Side-chain swaps in a nanobody designed against LexA

The target, the LexA repressor of Anaerostipes hadrus (possibly a single domain of it): MLTPRTKDITIEHMNKAYQYIDEVIKERGYAPSVMDITKYLGYASKSSTHRILRMMEDEGMIILPKRNEGKIVIAKKDVKITKNGLEPNDKKV

The starting nanobody: QVQLQESGGGLVQPGGSLRLSCAASGSILEIFRMGWYRQAPGKQREQVATITIGGKTKYADSVKGRFTISRDNAKNTVYLQMNSLKPEDTAVYYCNALARDSSGKLIYSWGQGTQVTVSS

A model of the two together, with the target as the first chain:
């Protein structure tokens, strides 16, 4: 969770991860693995990546799957979270 | 660049109510989280309530049941309804947001604060 004392480097890494996840989903149709994100951020271990992803989820940037599922979803204002997953907020024109 | 403007603070008697508003403006792509923090003199700033773009809320234990956070996505505005106010709620209340601006930068922004004073 972000606090008034959150370091700029943490915010930078959250933004880099967000952009990477979004780009990979657009290119491939599915999210990158935790290992892919770990390599992209230059982290030595997956545990640092899990911490960043948890912070991003707490801030509403992403939706994390249940344990050991590689299905990360980018949060957007034009969808809402329901028990059935992501659904559009607005009707089609 | 993201600007936050609070309103709704003031002087109120114990047991009274106030509603704070915070409007976000600027070149904004998304606002992931909006919220309220407060700081009393000589104390650290503490989280009061937050709400994410998906509608998930969190409250400090000291305000649960008395304060309600809500969000109007069309207006990029967050509200804090404060009921059953106590002298210990006296503080400067700050709006906070995590947003992406139009350039794709992640911006962690604070308002200037609004004073809430609960006194007889």
């Amino acid at each position: 969770m972000l606090t008034p004392r959150t370091k700029d480097i943490t915010i930078e890494h959250m933004n880099k991860a967000y952009q990477y996840i979004d780009e990979v989903i657009k290119e491939r149709g599915y999210a990158p693995s935790v290992m892919d994100i770990t390599k992209y951020l230059g982290y030595a271990s997956k545990s640092s990546t899990h911490r960043i992803l948890r912070m991003m989820e707490d801030e509403g940037m992403i939706i994390l799957p249940k344990r050991n599922e590689g299905k990360i979803v980018i949060a957007k204002k034009d969808v809402k979270i329901t028990k059935n997953g992501l659904e559009p907020n607005d009707k089609k024109v | 660049q993201v600007q936050l403007q609070e309103s709704g603070g003031g002087l109120v008697q114990p047991g009274g109510s106030l509603r704070l508003s915070c409007a976000a403006s600027g070149s904004i792509l998304e606002i992931f989280r909006m919220g309220w923090y407060r700081q009393a003199p000589g104390k650290q700033r503490e989280q009061v309530a937050t709400i994410t773009i998906g509608g998930k809320t969190k409250y400090a234990d000291s305000v649960k049941g008395r304060f309600t956070i809500s969000r109007d996505n069309a207006k990029n505005t967050v509200y804090l309804q404060m009921n059953s106010l106590k002298p210990e709620d006296t503080a400067v209340y700050y709006c906070n947001a995590l947003a992406r601006d139009s350039s794709g930068k992640l911006i962690y922004s604070w308002g200037q604060g609004t004073q809430v004073t609960v006194s007889s």

Residues are numbered sequentially along each chain, not by an antibody scheme. The site comprised the target's N-terminal tail (Met1 to Pro4), a helix bearing Ile11, Met14, Asn15 and Tyr18, the segment from Asp58 to Met61, and a loop around Lys76 and Lys77. The nanobody met it with all three CDR loops and part of its framework.

All structures and outcomes here are model predictions, and none was tested experimentally. Each variant was made from, and compared with, the best design so far, called the working design.

Variant 1. Leucine in place of Arg100, in CDR3, was predicted to improve binding. Arginine had hydrogen-bonded to the target's Asn15 and rested against Tyr18; leucine kept only the Tyr18 contact, while the binder's Gln44 gained a hydrogen bond to the target's Arg5. A compact nonpolar side chain may have suited the aromatic ring better than a long, charged one. The swap entered the working design.

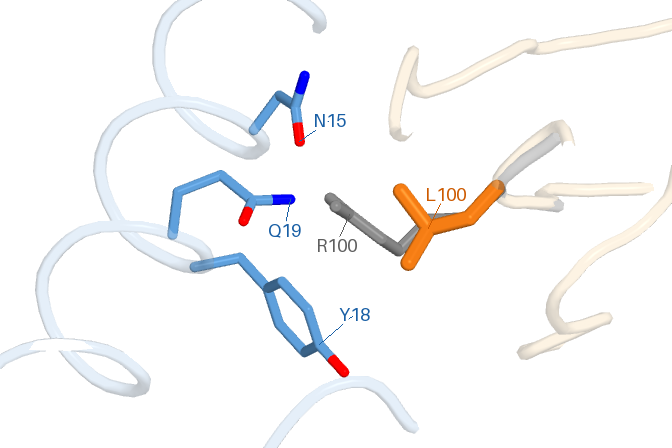
Leucine (new, orange) in place of Arg100 (old, gray), with the target's Asn15, Tyr18 and Gln19 in blue. Each close-up shows one of several predicted models, with close polar atoms joined by dashes; the text counts only contacts that most of the models share.

Variant 2. With proline in place of Phe32, in CDR1, the nanobody was modelled as a far weaker binder. Phenylalanine had lain against the target's Tyr18, Gly60 and Met61, and the variant had no reliable docked structure. Losing the aromatic ring probably emptied this nonpolar patch, and proline may also have strained the loop. Phe32 stayed.

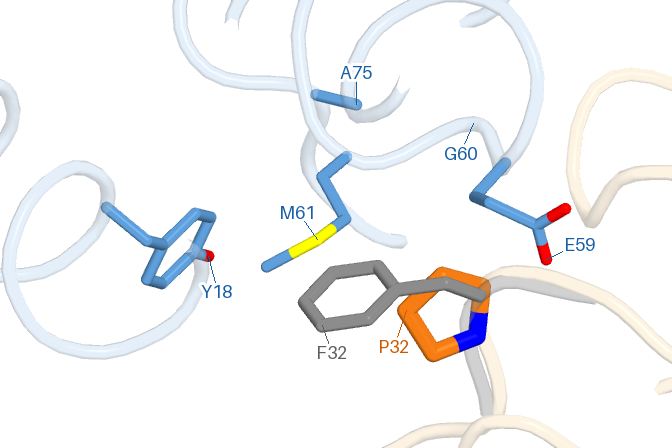
Proline in place of Phe32, laid onto the earlier pose near the target's Tyr18, Gly60 and Met61.

Variant 3. Isoleucine in place of Glu30, in CDR1, brought a gain in predicted affinity. Glutamate had only grazed the target's Lys76 and Lys77, whereas isoleucine packed against both. The binder's Phe32 also reached the target's Ala75, although the Gln44 hydrogen bond disappeared. Lysine has a long hydrocarbon stem, and covering it apparently counted for more than a loosely placed opposite charge. Ile30 was carried forward.

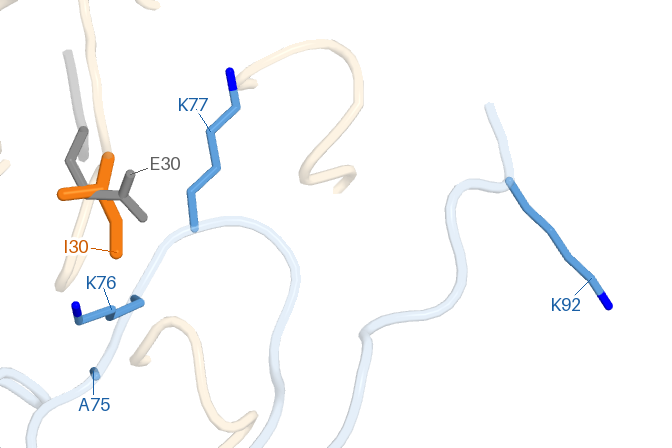
Isoleucine in place of Glu30, beside the target's Ala75, Lys76 and Lys77.

Variant 4. Introduced together in CDR3, isoleucine in place of Leu106 and arginine in place of Tyr108 were predicted to impair binding. Residue 106 lost the target's Ile11 and Met14 and picked up Tyr18. Arg108 formed a salt bridge with the target's Glu59 but gave up tyrosine's contacts with Leu2, Thr3 and Ile11. The binder's Tyr37 and Leu98 also let go of the tail. The new charge pair seemingly could not repay these losses, though neither swap was isolated. Both were dropped.

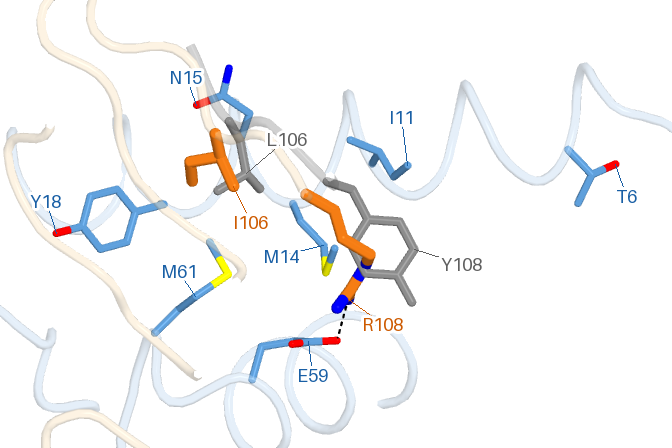
Isoleucine in place of Leu106 and arginine in place of Tyr108, with the target's Ile11, Met14, Asn15, Tyr18 and Glu59.

Variant 5. The variant with leucine in place of Ile30 and lysine in place of Arg33, both in CDR1, was about equal to the working design in predicted binding. Leucine held the target's Lys76 but not Lys77, and lysine reproduced arginine's packing and salt bridge with Glu59. Each swap preserved its position's chemistry, which plausibly explained the tie. Neither was kept.

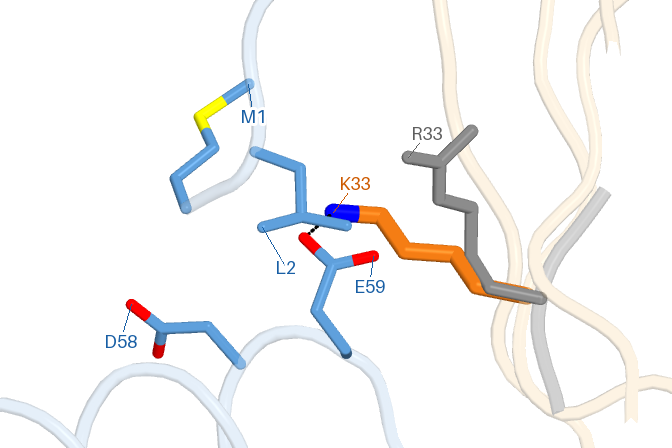
Lysine in place of Arg33, near the target's Asp58 and Glu59.

Variant 6. Glycine in place of Ser103, in CDR3, left predicted affinity about level. Neither residue made lasting contact with the target, so removing the small polar side chain presumably cost the interface little. Ser103 remained.

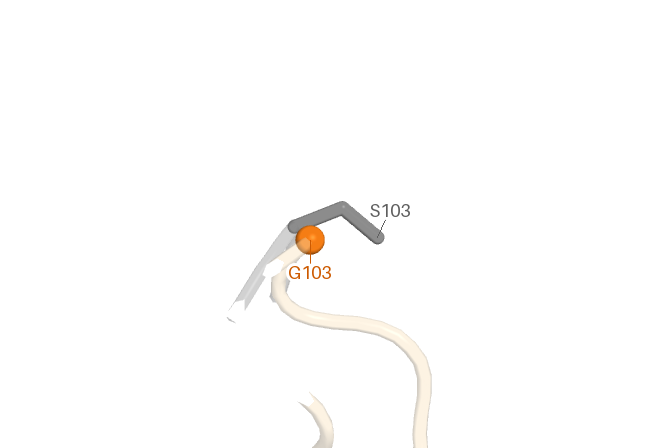
Glycine in place of Ser103, with no target residue close enough to be drawn.

Variant 7. Tryptophan in place of Leu29 (CDR1), together with lysine in place of Ile53 (CDR2), was computed to weaken binding. Both original residues had only brushed the target. Tryptophan packed against the target's Lys77 and Pro88 and made a backbone hydrogen bond with Asp78, while Lys53 formed a salt bridge with Asp78. However, the nanobody shifted: its Leu100 met the target's Lys77, and its Ile30 lost Lys76. The new contacts may have come at the price of a poorer overall fit. The pair was set aside.

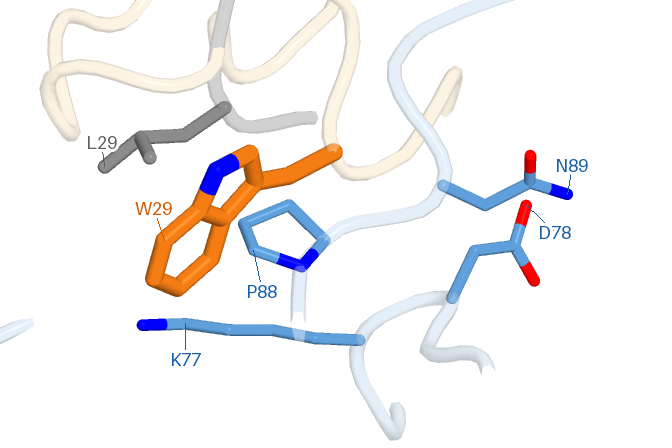
Tryptophan in place of Leu29, with the target's Lys77, Asp78 and Pro88.

Variant 8. With isoleucine in place of Leu100 and phenylalanine in place of Tyr108, both in CDR3, the nanobody was expected to bind about as well as the working design. Ile100 still leaned on the target's Tyr18. Phe108 kept Leu2 and Thr3 but lost Ile11 and the hydrogen bond to the Thr3 backbone. Contacts from the binder's Tyr37 to Pro4 and Gly104 to Gln19 also lapsed. The result suggested that the ring at 108 mattered more than its hydroxyl. The working design was unchanged.

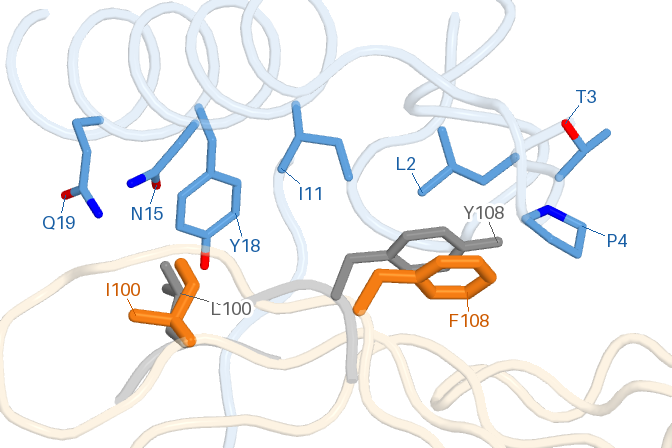
Phenylalanine in place of Tyr108 and isoleucine in place of Leu100, with the target's Leu2, Thr3, Ile11 and Tyr18.

Variant 9. Arginine in place of Ile53, in CDR2, caused a large loss of predicted affinity. Isoleucine had sat lightly against the target's Gly60, Ala75, Lys76, Val79 and Asn89; arginine made similarly faint contacts, now including Lys77. The binder's Thr52 came off the target's Gly60, although its Arg33 gained a backbone hydrogen bond with Glu59. A long, positive side chain may have been unwelcome beside the target's lysines. Ile53 stayed.

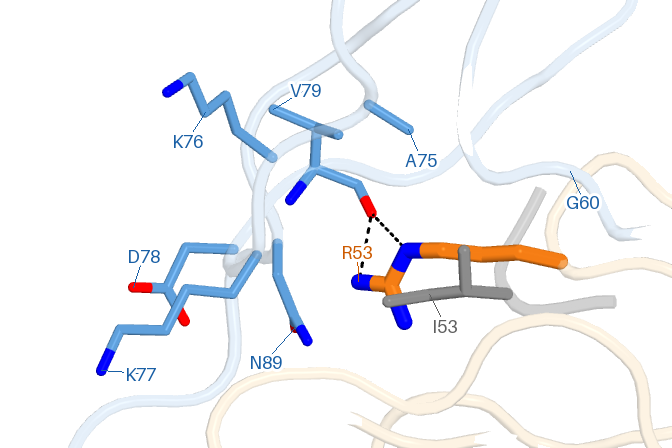
Arginine in place of Ile53, near the target's Lys76, Lys77, Val79 and Asn89.

Variant 10. Glycine in place of Arg33 (CDR1) and tyrosine in place of Leu100 (CDR3) were together predicted to impair binding severely. No dependable pose emerged. Glycine removed the side chain that had paired with the target's Glu59, and tyrosine added bulk where leucine had met Tyr18. Either could have been responsible, and both were discarded.

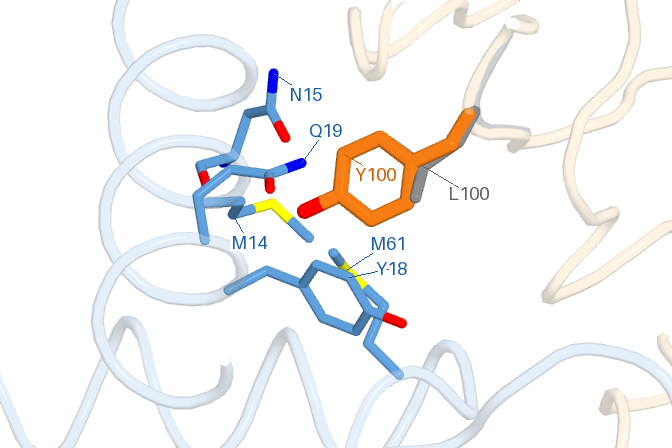
Tyrosine in place of Leu100, laid onto the earlier pose near the target's Asn15, Tyr18 and Gln19.

Variant 11. The variant with histidine in place of Lys58, in CDR2, was a weaker binder in the model. Lysine had formed a salt bridge with the target's Asp58. Histidine, shorter and mostly uncharged, found no steady partner, though the binder's Arg33 gained contact with the target's Met1. Giving up a contact without a replacement at that position was one possible cause. Lys58 was retained.

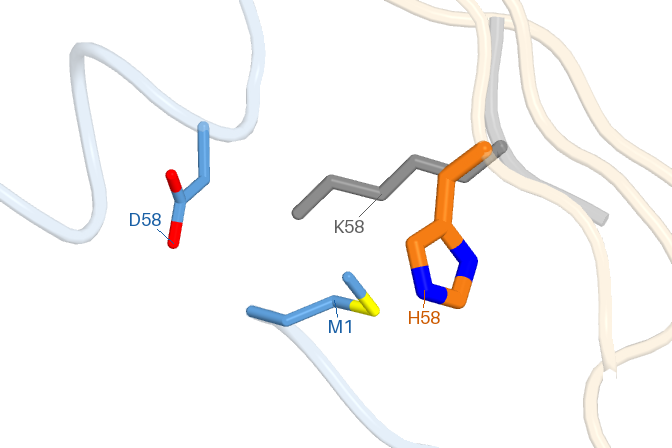
Histidine in place of Lys58, with the target's Met1 and Asp58.

Variant 12. Threonine in place of Ile53, in CDR2, lowered predicted affinity. The smaller, more polar residue lost isoleucine's light contacts around the target's Ala75 and Val79 and made no stable ones of its own. Since arginine had also fared poorly, the position appeared to prefer a medium-sized nonpolar side chain. The swap was dropped.

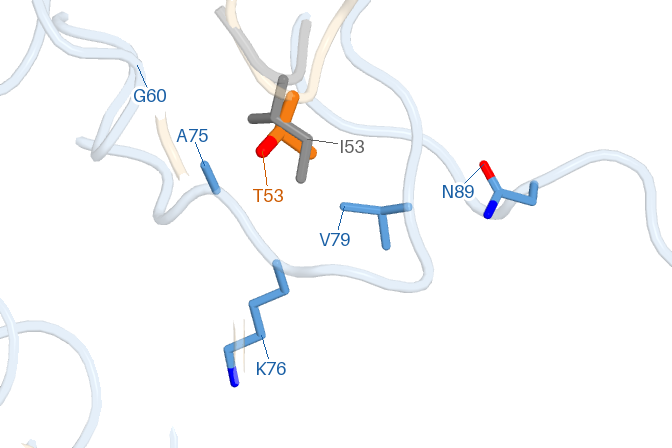
Threonine in place of Ile53, near the target's Gly60, Ala75, Lys76 and Val79.

Variant 13. Leucine in place of Lys58, in CDR2, had little effect on predicted binding. The salt bridge with the target's Asp58 vanished, but leucine packed against Met1. The charge pair was therefore dispensable in the model, and nonpolar contact may have supplied the compensation that histidine lacked. The working design kept Lys58.

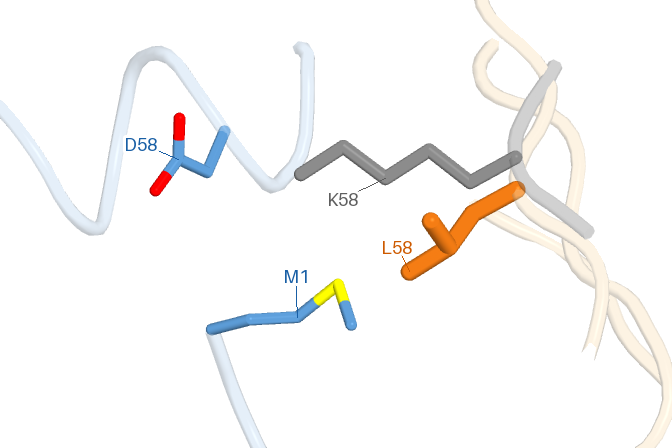
Leucine in place of Lys58, with the target's Met1 and Asp58.

Variant 14. With arginine in place of Gly54 (CDR2) and phenylalanine in place of Leu106 (CDR3), the nanobody was computed to be a much weaker binder. Glycine had scarcely reached the target's Ile81; arginine hydrogen-bonded to the Glu57 backbone and lay against Ile63. Phe106 kept the target's Ile11, Asn15 and Met61 but lost Met14. The binder's Gly104 lost its backbone hydrogen bond to Asn15, and its Tyr108 lost packing against Thr3. The larger ring might have unseated CDR3, but the arginine could equally have contributed. Neither was kept.

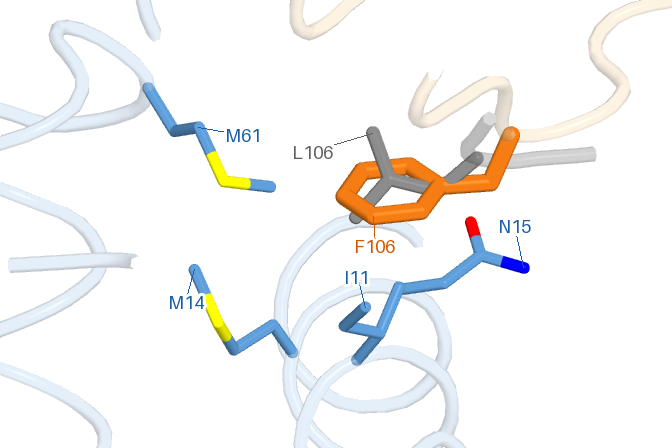
Phenylalanine in place of Leu106, with the target's Ile11, Met14, Asn15 and Met61.

Variant 15. Isoleucine in place of Phe32, in CDR1, gave a steep fall in predicted affinity. The ring had spanned the target's Tyr18, Gly60, Met61 and Ala75, and without it the complex could not be modelled with confidence. As with proline, a nonpolar side chain alone was not enough, which suggested a need for a broad, flat one. Phe32 stayed.

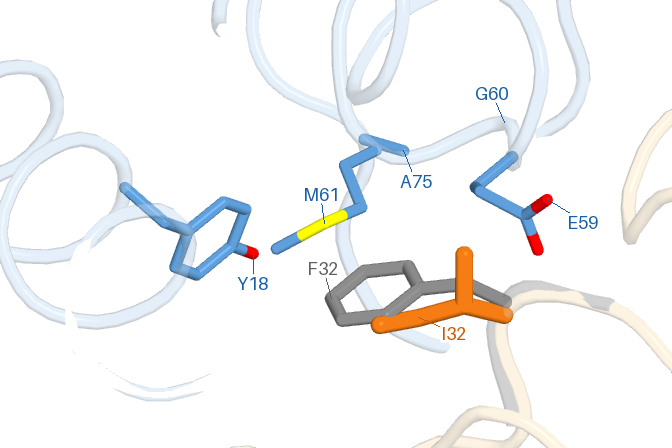
Isoleucine in place of Phe32, laid onto the earlier pose near the target's Tyr18, Gly60, Met61 and Ala75.

Variant 16. Isoleucine in place of Thr52, in CDR2, was predicted to leave binding essentially unchanged. It kept threonine's contact with the target's Gly60 and added Glu59. Both side chains branch close to the backbone, so shape may have mattered more than the hydroxyl. Thr52 remained.

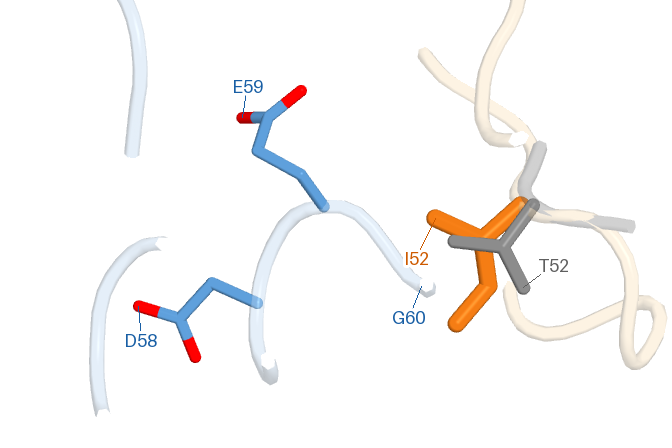
Isoleucine in place of Thr52, beside the target's Glu59 and Gly60.

Variant 17. The variant with tyrosine in place of Phe32 (CDR1) and phenylalanine in place of Leu106 (CDR3) was expected to bind far more weakly than the working design. It yielded no trustworthy pose. Both original residues had touched the target's Met61, so enlarging them may have crowded that patch. Phe106 had also appeared in variant 14, and the tyrosine could not be judged separately. Both swaps were dropped.

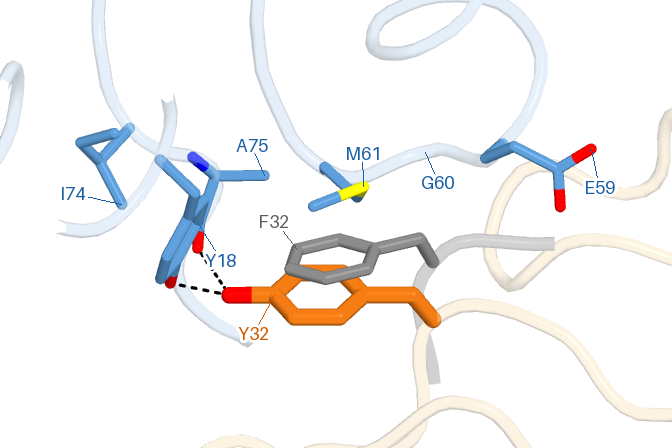
Tyrosine in place of Phe32, with the target's Tyr18, Gly60, Met61 and Ala75.

Variant 18. Serine in place of Leu29 (CDR1), with asparagine in place of Lys105 (CDR3), raised predicted affinity. Before and after, residue 29 only skimmed the target's Lys77 and residue 105 only skimmed Asn15. The binder's Gly104 lost a backbone hydrogen bond to the target's Gln19. These contacts did not explain the gain, and neither swap could be credited alone. Both were carried forward.

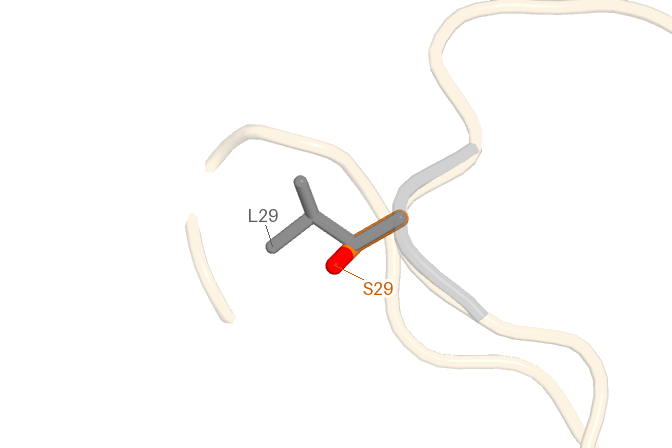
Serine in place of Leu29, with no target residue close enough to be drawn.

Variant 18 was the best design overall, combining Ser29, Ile30, Leu100 and Asn105. It was predicted to bind far better than the starting nanobody, although confidence in its modelled interface was only moderate.

The final sequence: QVQLQESGGGLVQPGGSLRLSCAASGSISIIFRMGWYRQAPGKQREQVATITIGGKTKYADSVKGRFTISRDNAKNTVYLQMNSLKPEDTAVYYCNALALDSSGNLIYSWGQGTQVTVSS

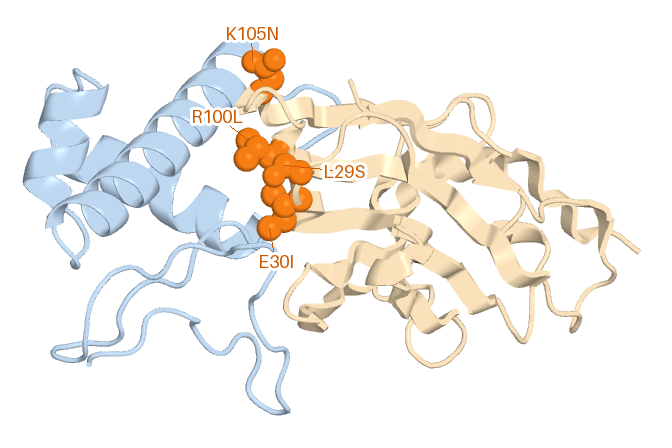
The final complex, with the target pale blue, the binder pale orange and the side chains that differ from the start as orange spheres.

The predictions favored a largely nonpolar interface around the target's Met61. The clearest requirement was phenylalanine at binder position 32, covering the target's Tyr18, Gly60, Met61 and Ala75. The best design also kept Leu106 against the target's Ile11, Met14, Asn15 and Met61, and an aromatic ring at 108 against its tail, supported by the binder's Tyr37, Leu98 and Trp110. Every variant that altered Leu106 fared worse, though always alongside another swap.

Around that core, the models favored medium-sized aliphatic residues at binder positions 30, 53 and 100, and accepted arginine or lysine at 33, opposite the target's Glu59. Positions 52 and 103 tolerated the swaps tried, and 58 accepted leucine but not histidine. The predictions argued against proline or isoleucine at 32, against arginine or threonine at 53, and against trading established packing for new salt bridges.